Reading a minibinder interface on a plant SCP domain

The surface this binder covers is mostly helical: a strip of leucine, threonine, valine and tyrosine, with an arginine and polar residues to one side and a cluster of aromatic rings to the other. It belongs to an SCP domain-containing protein from Magnoliopsida, and the binder is a 72-residue, three-helix miniprotein. All structures and binding outcomes here are computed, not measured.

Target sequence: MTIGLIASLFISLSRGYETSSDMVQHFLDSHNQARAKVGVPPLKWEPLLATYARVYSNQRRGDCQLIHSTSPYFGENIFWGQGSHWSARDAVEAWVREEQDYHYETNTCSGPDCTHYTQLVWRNTQMVGCAKIICNSGDTFVTCEYYPPGNYVGSRPY

Starting binder: QATEEEKEERRRQLIKIFKELSNIDPEANEEKSEELEKRMDELMEEMDPEEREEFLAILKKAFEEFKKRVGK

The two are predicted to dock like this:
């Protein structure tokens, strides 16, 4: 039991895992690639948003539930993945993939949800900060916070 | 269940860490950022759900001051 727990934690920390600075860059690059594709300015990393995202992710650590922090000040994307191997790029890719269901001309979504994508490419959003944590279950939880918030009802992201 | 003194000390430490993390460039301070993040995670793991809710509320209020500094 104890040996298995230590090995699990060590494996999670050591398996080609992103450093803090790598994770910042992977979150940023993935966001800004999608933003460039639609002609909106790149986001800048904001440490305060990232720290809030980390605090909130820790709040979810016990149940790993996809529940928003309900902040009136930030836009927010959250991601859950089973297992500990999900990277920053994996979470952002899942959000960007919603573009395939987003219909700009009508500002509608033909899939279950496009709001992660529309927040990600929101023109007036200037800053992002993200965190990734491993929940008590061993699953991955990612939170990104955005300022100014996007996804105003009825408005297009760009 | 933690004493009120223990809860107050955890909160003070977390606020200090939050301020430090919010004011450093993680690429220029990689080792320090990782240490602070790890310490934050450890302290939050010790908290009960009520303590975590209270800390999160404090951070939301602190962001109101951040909005004033950055404008739009």
């Amino acid at each position: 039991m104890t040996i298995g727990l230590i090995a699990s934690l060590f494996i999670s920390l050591s398996r080609g895992y992103e450093t803090s600075s790598d994770m910042v860059q992977h979150f940023l690059d993935s966001h800004n690639q999608a933003r460039a594709k639609v002609g909106v300015p790149p986001l800048k990393w904001e440490p305060l948003l990232a720290t809030y995202a980390r605090v909130y992710s820790n709040q979810r650590r016990g149940d790993c539930q996809l529940i928003h922090s309900t902040s009136p000040y930030f836009g927010e994307n959250i991601f859950w993945g089973q297992g500990s191997h999900w990277s920053a790029r994996d979470a952002v890719e899942a959000w960007v993939r919603e573009e395939q269901d987003y219909h700009y001309e009508t500002n509608t979504c033909s899939g279950p949800d496009c709001t992660h994508y529309t927040q990600l490419v929101w023109r007036n959003t200037q800053m992002v900060g993200c965190a990734k944590i491993i929940c008590n279950s061993g699953d991955t939880f990612v939170t990104c916070e955005y300022y100014p918030p996007g996804n105003y009802v009825g408005s297009r992201p760009y | 269940q933690a004493t009120e003194e223990e809860k107050e000390e955890r909160r003070r430490q977390l606020i200090k860490i939050f301020k430090e993390l919010s004011n450093i460039d993680p690429e220029a301070n990689e080792e320090k950022s990782e240490e602070l993040e790890k310490r934050m995670d450890e302290l939050m793991e010790e908290m009960d759900p009520e303590e975590r809710e209270e800390f999160l509320a404090i951070l939301k209020k602190a962001f109101e001051e951040f909005k004033k500094r950055v404008g739009k």

Every mutation is in the binder, and each mutant is compared with the parent sequence, the best design up to that point.

Q: What does D41K do in helix 2?

A: It is predicted to weaken binding greatly. Asp41 forms a salt bridge with target Arg54 and a hydrogen bond with Asn58. The mutant cannot be placed reliably, but lysine would presumably turn attraction to Arg54 into repulsion.

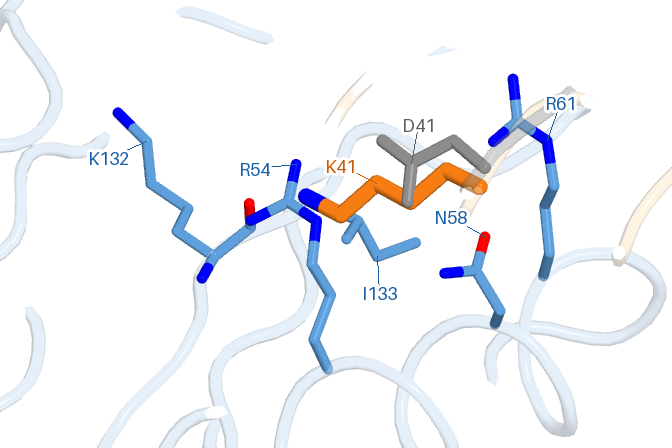
D41K laid onto the parent's pose, with the old side chain gray, the new one orange, and target residues including Arg54, Asn58 and Arg61 blue. In every panel, a dashed line is a polar contact in that particular model; the text follows the consensus of the predictions, so the two can differ.

Q: How does E30A fare, earlier in that helix?

A: Predicted affinity is essentially unchanged, and the parent sequence stays. Glu30 hydrogen-bonds to target Thr19 and rests against Ser21, whereas alanine only grazes Ser20 and Ser21. That hydrogen bond appears dispensable.

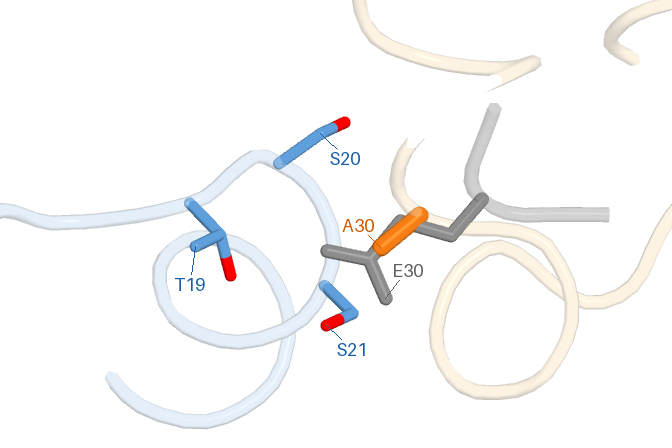
E30A beside target Thr19, Ser20 and Ser21.

Q: What about T3E/S22R/F63L?

A: The combination is computed to be highly unfavorable. In the parent, loop residue Thr3 has no lasting target contact, Ser22 in helix 1 touches target Leu48, and Phe63 in helix 3 sits among target Leu48, Leu49, Tyr73, Phe74 and Tyr147. With no dependable structure, this mutant alone cannot assign blame.

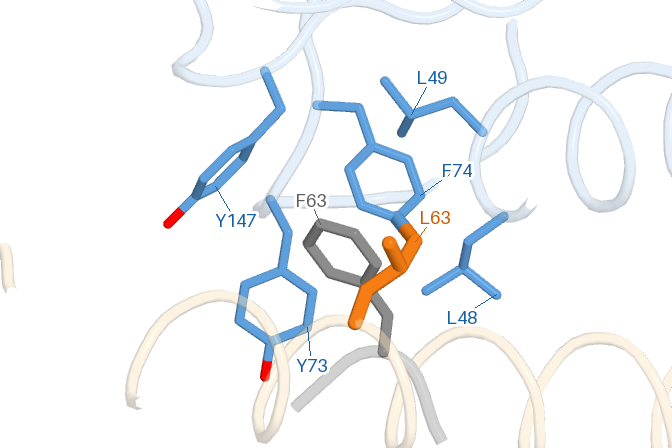
F63L among target Leu48, Leu49, Tyr73, Phe74 and Tyr147.

Q: What follows from E34F in helix 2?

A: Predicted affinity decreases. Glu34 lies against target Ser20 and hydrogen-bonds to its backbone. A phenyl ring cannot make that bond, a plausible cause, although the mutant's placement is uncertain.

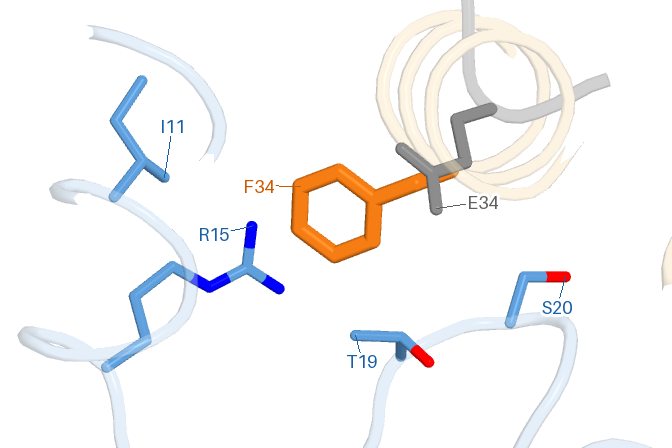
E34F near target Arg15, Thr19 and Ser20.

Q: What does S22R do alone?

A: It is predicted to destabilize the complex severely, leaving no clear binding mode. Little Ser22 fits against target Leu48, where arginine probably lacks room. This mutation could by itself account for the triple mutant's result.

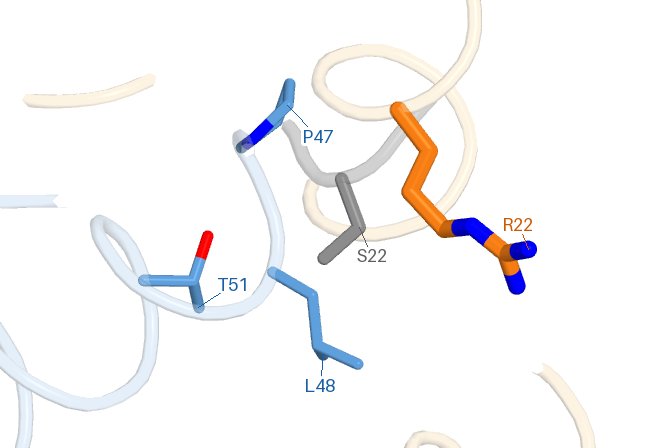
S22R beside target Pro47, Leu48 and Thr51.

Q: And K72L, at the binder's tail?

A: A large drop in affinity is predicted. Lys72 only brushes target Tyr147 and Pro148, and the mutant yields no trustworthy arrangement. The contacts do not explain this result.

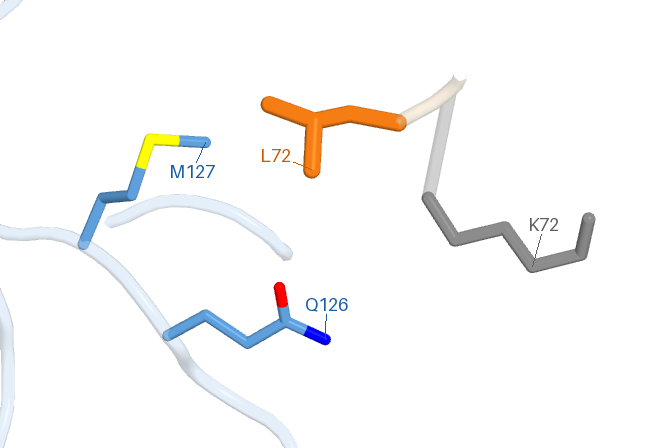
K72L with target Gln126 and Met127.

Q: How does E37R play out in helix 2?

A: It is predicted to weaken binding sharply. Glu37 hydrogen-bonds to target Ser20 and lies along Arg54, forming a salt bridge. The new geometry is unresolved, but as at binder position 41, a positive charge probably repels that arginine.

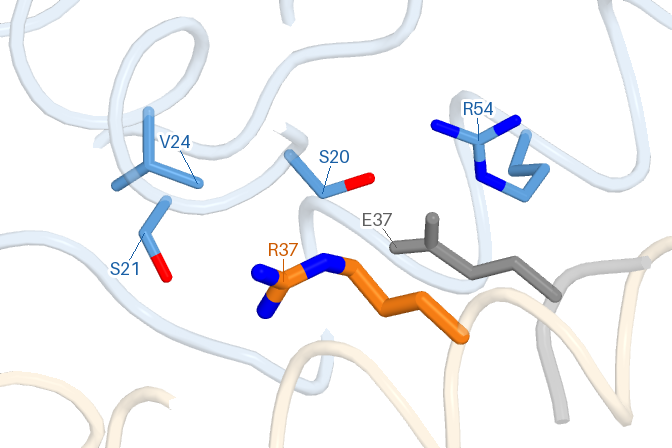
E37R near target Ser20, Val24 and Arg54.

Q: What is the effect of F18L in helix 1?

A: The swap is computed to be unfavorable. Phe18 leans on target Leu48 and Thr51. The shorter leucine may reach them less well, though the modelled complex is too uncertain to tell.

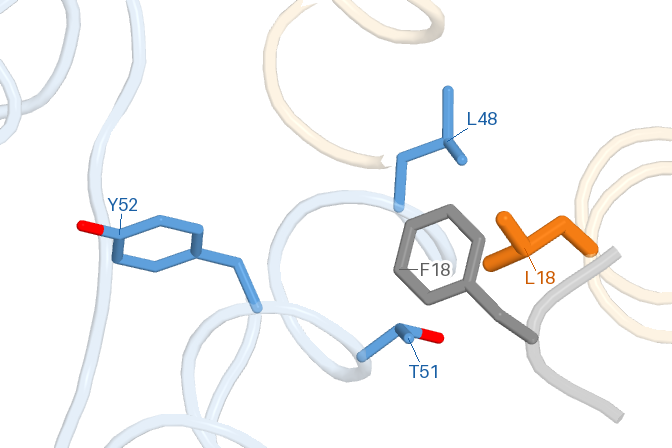
F18L facing target Leu48, Thr51 and Tyr52.

Q: What happens with E64A in helix 3?

A: Predicted affinity decreases steeply, and the binder finds no convincing position. Glu64 both rests on target Tyr73 and hydrogen-bonds to it. Alanine is short and nonpolar, so it likely gives up both interactions.

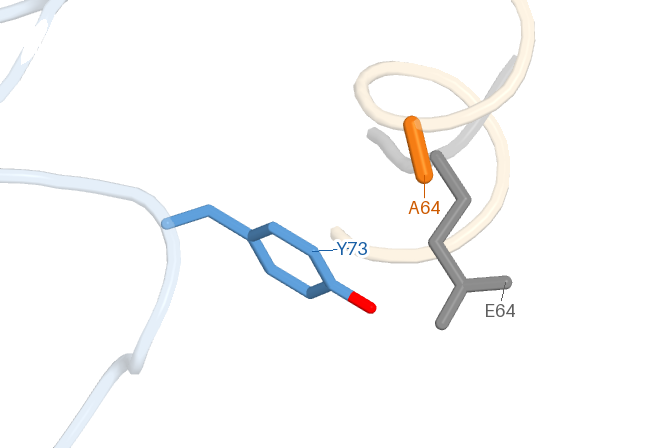
E64A next to target Tyr73.

Q: How does F18R compare with the parent?

A: It is predicted to strengthen binding and becomes the parent sequence. Arg18 keeps the ring's contacts with target Leu48 and Thr51, and among small shifts elsewhere, binder Leu59 now meets Thr51. Given the leucine result, reach may matter more here than hydrophobicity: arginine offers a long stalk for packing and a tip that can stay in water.

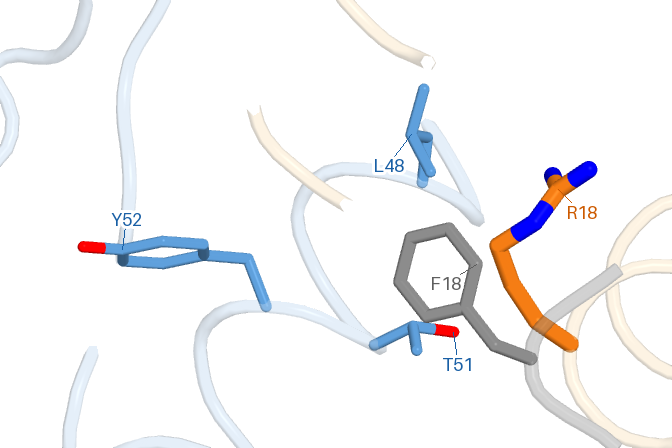
F18R facing target Leu48, Thr51 and Tyr52.

Q: What does K67R do in helix 3?

A: It is computed to be about neutral and is not kept. Both long, positive side chains lie against target Tyr147, apparently doing the same job.

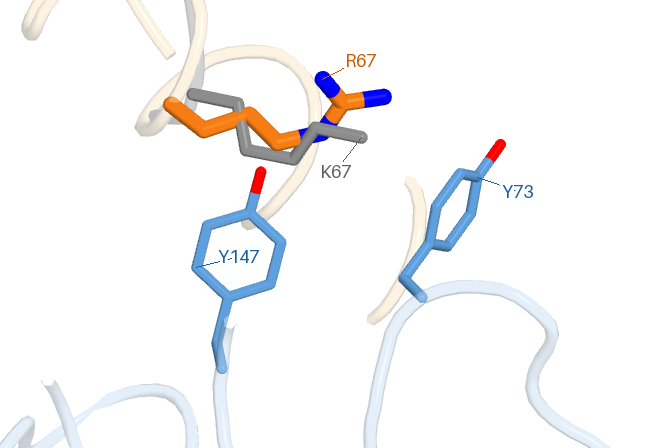
K67R near target Tyr73 and Tyr147.

Q: What about A62W, in the same helix?

A: This mutant is predicted to destabilize the complex greatly. Ala62 sits against target Leu48. No reliable structure emerges, but tryptophan is probably too bulky for a spot that holds a methyl group.

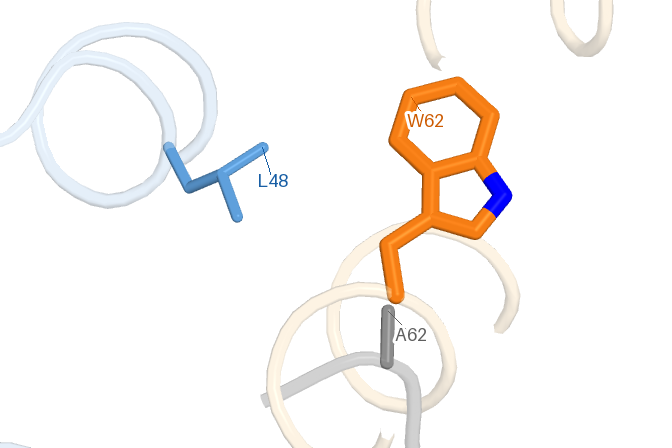
A62W beside target Leu48.

Q: And L59A, a turn earlier?

A: Predicted affinity increases, and the mutation is carried forward. Leu59 touches target Thr51, Tyr52 and Val55, while alanine retains only Val55. Binder Ser22, Pro26 and Met40 pick up contacts with target Leu48, Val24 and Val55, respectively, though others disappear, including binder Arg18 against Leu48. A smaller side chain may let the helices settle more comfortably.

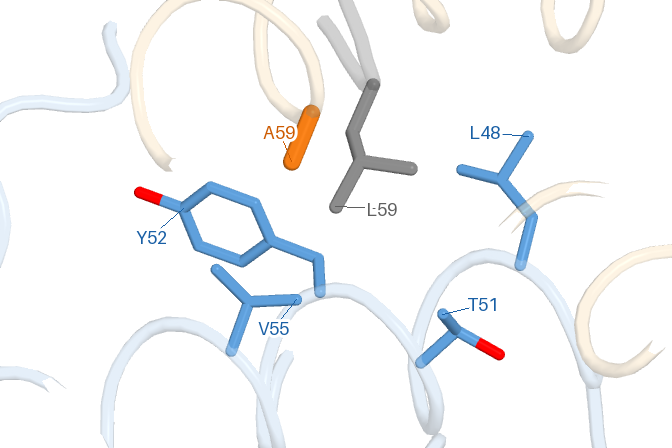
L59A with target Leu48, Thr51, Tyr52 and Val55.

Q: What does F63L do as a single mutation on this parent?

A: It is predicted to stabilize the complex greatly and joins the parent sequence. Phe63 here contacts target Tyr73, Phe74 and Tyr147; leucine keeps Phe74 and reaches Tyr52. Binder Ala59 also gains Tyr52, and binder Lys67 gains Tyr73. Leucine seems to fit better between the target's rings. Its earlier appearance, alongside S22R on a different parent, was a poor guide to its effect here.

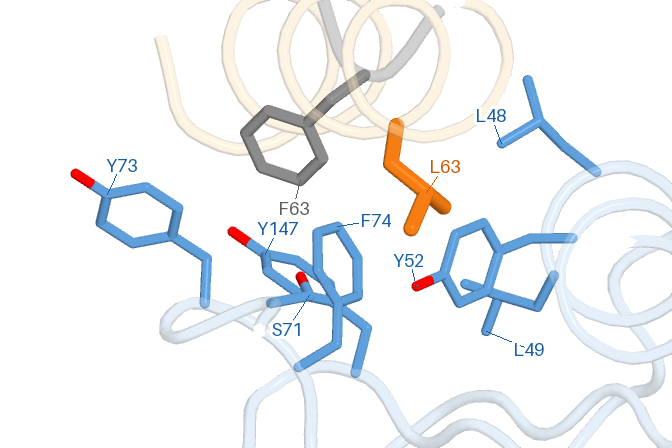
F63L among target Tyr52, Tyr73, Phe74 and Tyr147.

Q: How does P26M/M44Y/G71F fare?

A: Together they are computed to be strongly unfavorable. Loop residue 26 keeps target Val24 and adds Ser20 and Ser21. Residue 44 in helix 2 keeps target Val55 and Asn58 and adds Gln59. Phe71 in helix 3 covers target Tyr147 and Pro148, where glycine hardly reached Tyr147. However, binder Leu21, Ser22 and Met40 lose target Thr51, Leu48 and Val55, respectively. Bulk at the edges may cost packing in the middle, but no one mutation can be blamed.

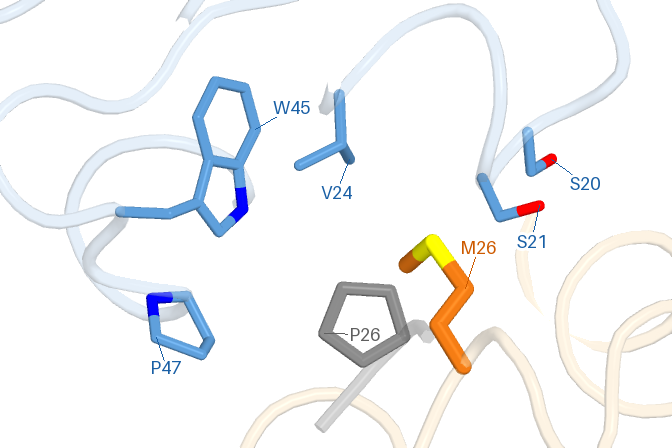
P26M near target Ser20, Ser21 and Val24.

Q: How does R18F/S33L/K67R fare?

A: The trio is predicted to strengthen binding, and all three are kept. Arg18 by now touches only target Thr51, whereas the restored phenylalanine spans Leu48, Thr51 and Val55. Leu33 in helix 2 rests on target Ser20, which serine only skimmed. Arg67 retains lysine's contacts with target Tyr73, Phe74 and Tyr147. Extra packing may explain the gain, but the credit cannot be divided, and K67R was neutral on an earlier parent.

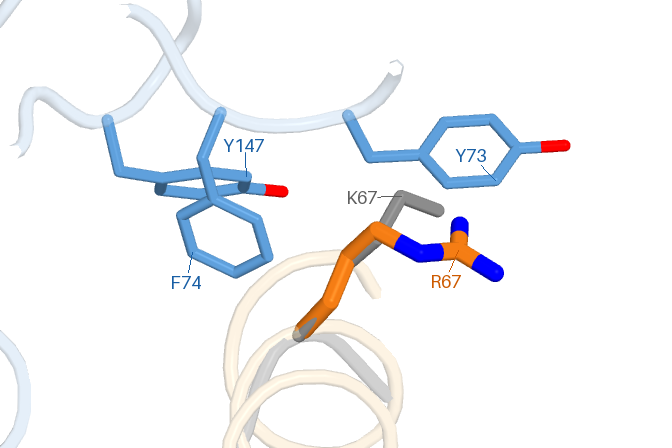
K67R against target Tyr73, Phe74 and Tyr147.

Q: What does F66K do in helix 3?

A: Predicted affinity decreases sharply, so the parent sequence stands. Phe66 nestles among target Glu46, Leu48, Phe74, Met127 and Tyr147. Lysine keeps only Glu46, forming a salt bridge. The binder shifts, and its Phe18 and Ser22 lose contacts along the target's central helix. An ion pair seems a poor substitute for that broad, largely hydrophobic packing.

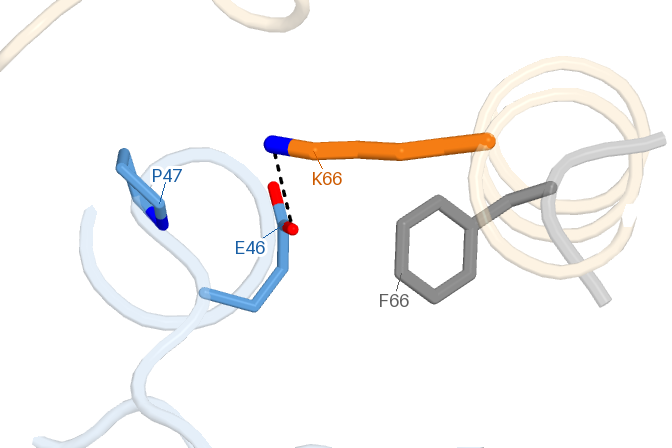
F66K near target Glu46 and Pro47, with the old binder laid onto the new pose.

The best design overall carries S33L/L59A/F63L/K67R relative to the start, with phenylalanine back at position 18. It is predicted to bind far more strongly than the starting binder, and its interface is modelled with confidence.

Final binder: QATEEEKEERRRQLIKIFKELSNIDPEANEEKLEELEKRMDELMEEMDPEEREEFLAIAKKALEEFRKRVGK

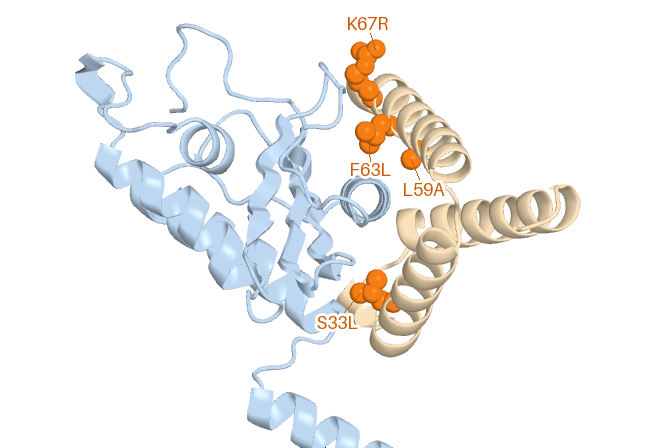
The final complex, with the target pale blue, the binder pale orange and side chains that differ from the start as orange spheres.

What does this target want from a binder? Over its central Leu48, Thr51, Tyr52 and Val55, the predictions favor carefully sized side chains: small ones at binder positions 22, 59 and 62, leucine at 63 in the company of Ala59, and phenylalanine or arginine rather than leucine at 18. At the target's aromatic cluster around Phe74 and Tyr147, they favor phenylalanine at binder position 66 and accept lysine or arginine at 67.

On the polar side, the predictions favor acids at binder positions 37 and 41, facing target Arg54, and glutamate at 34 to hydrogen-bond with target Ser20. They also favor keeping binder Glu64 and Lys72, although neither makes a steady contact in the final model. The things to avoid are positive charges opposite Arg54, bulky replacements for the small residues beside Leu48, and trading broad hydrophobic packing for a salt bridge.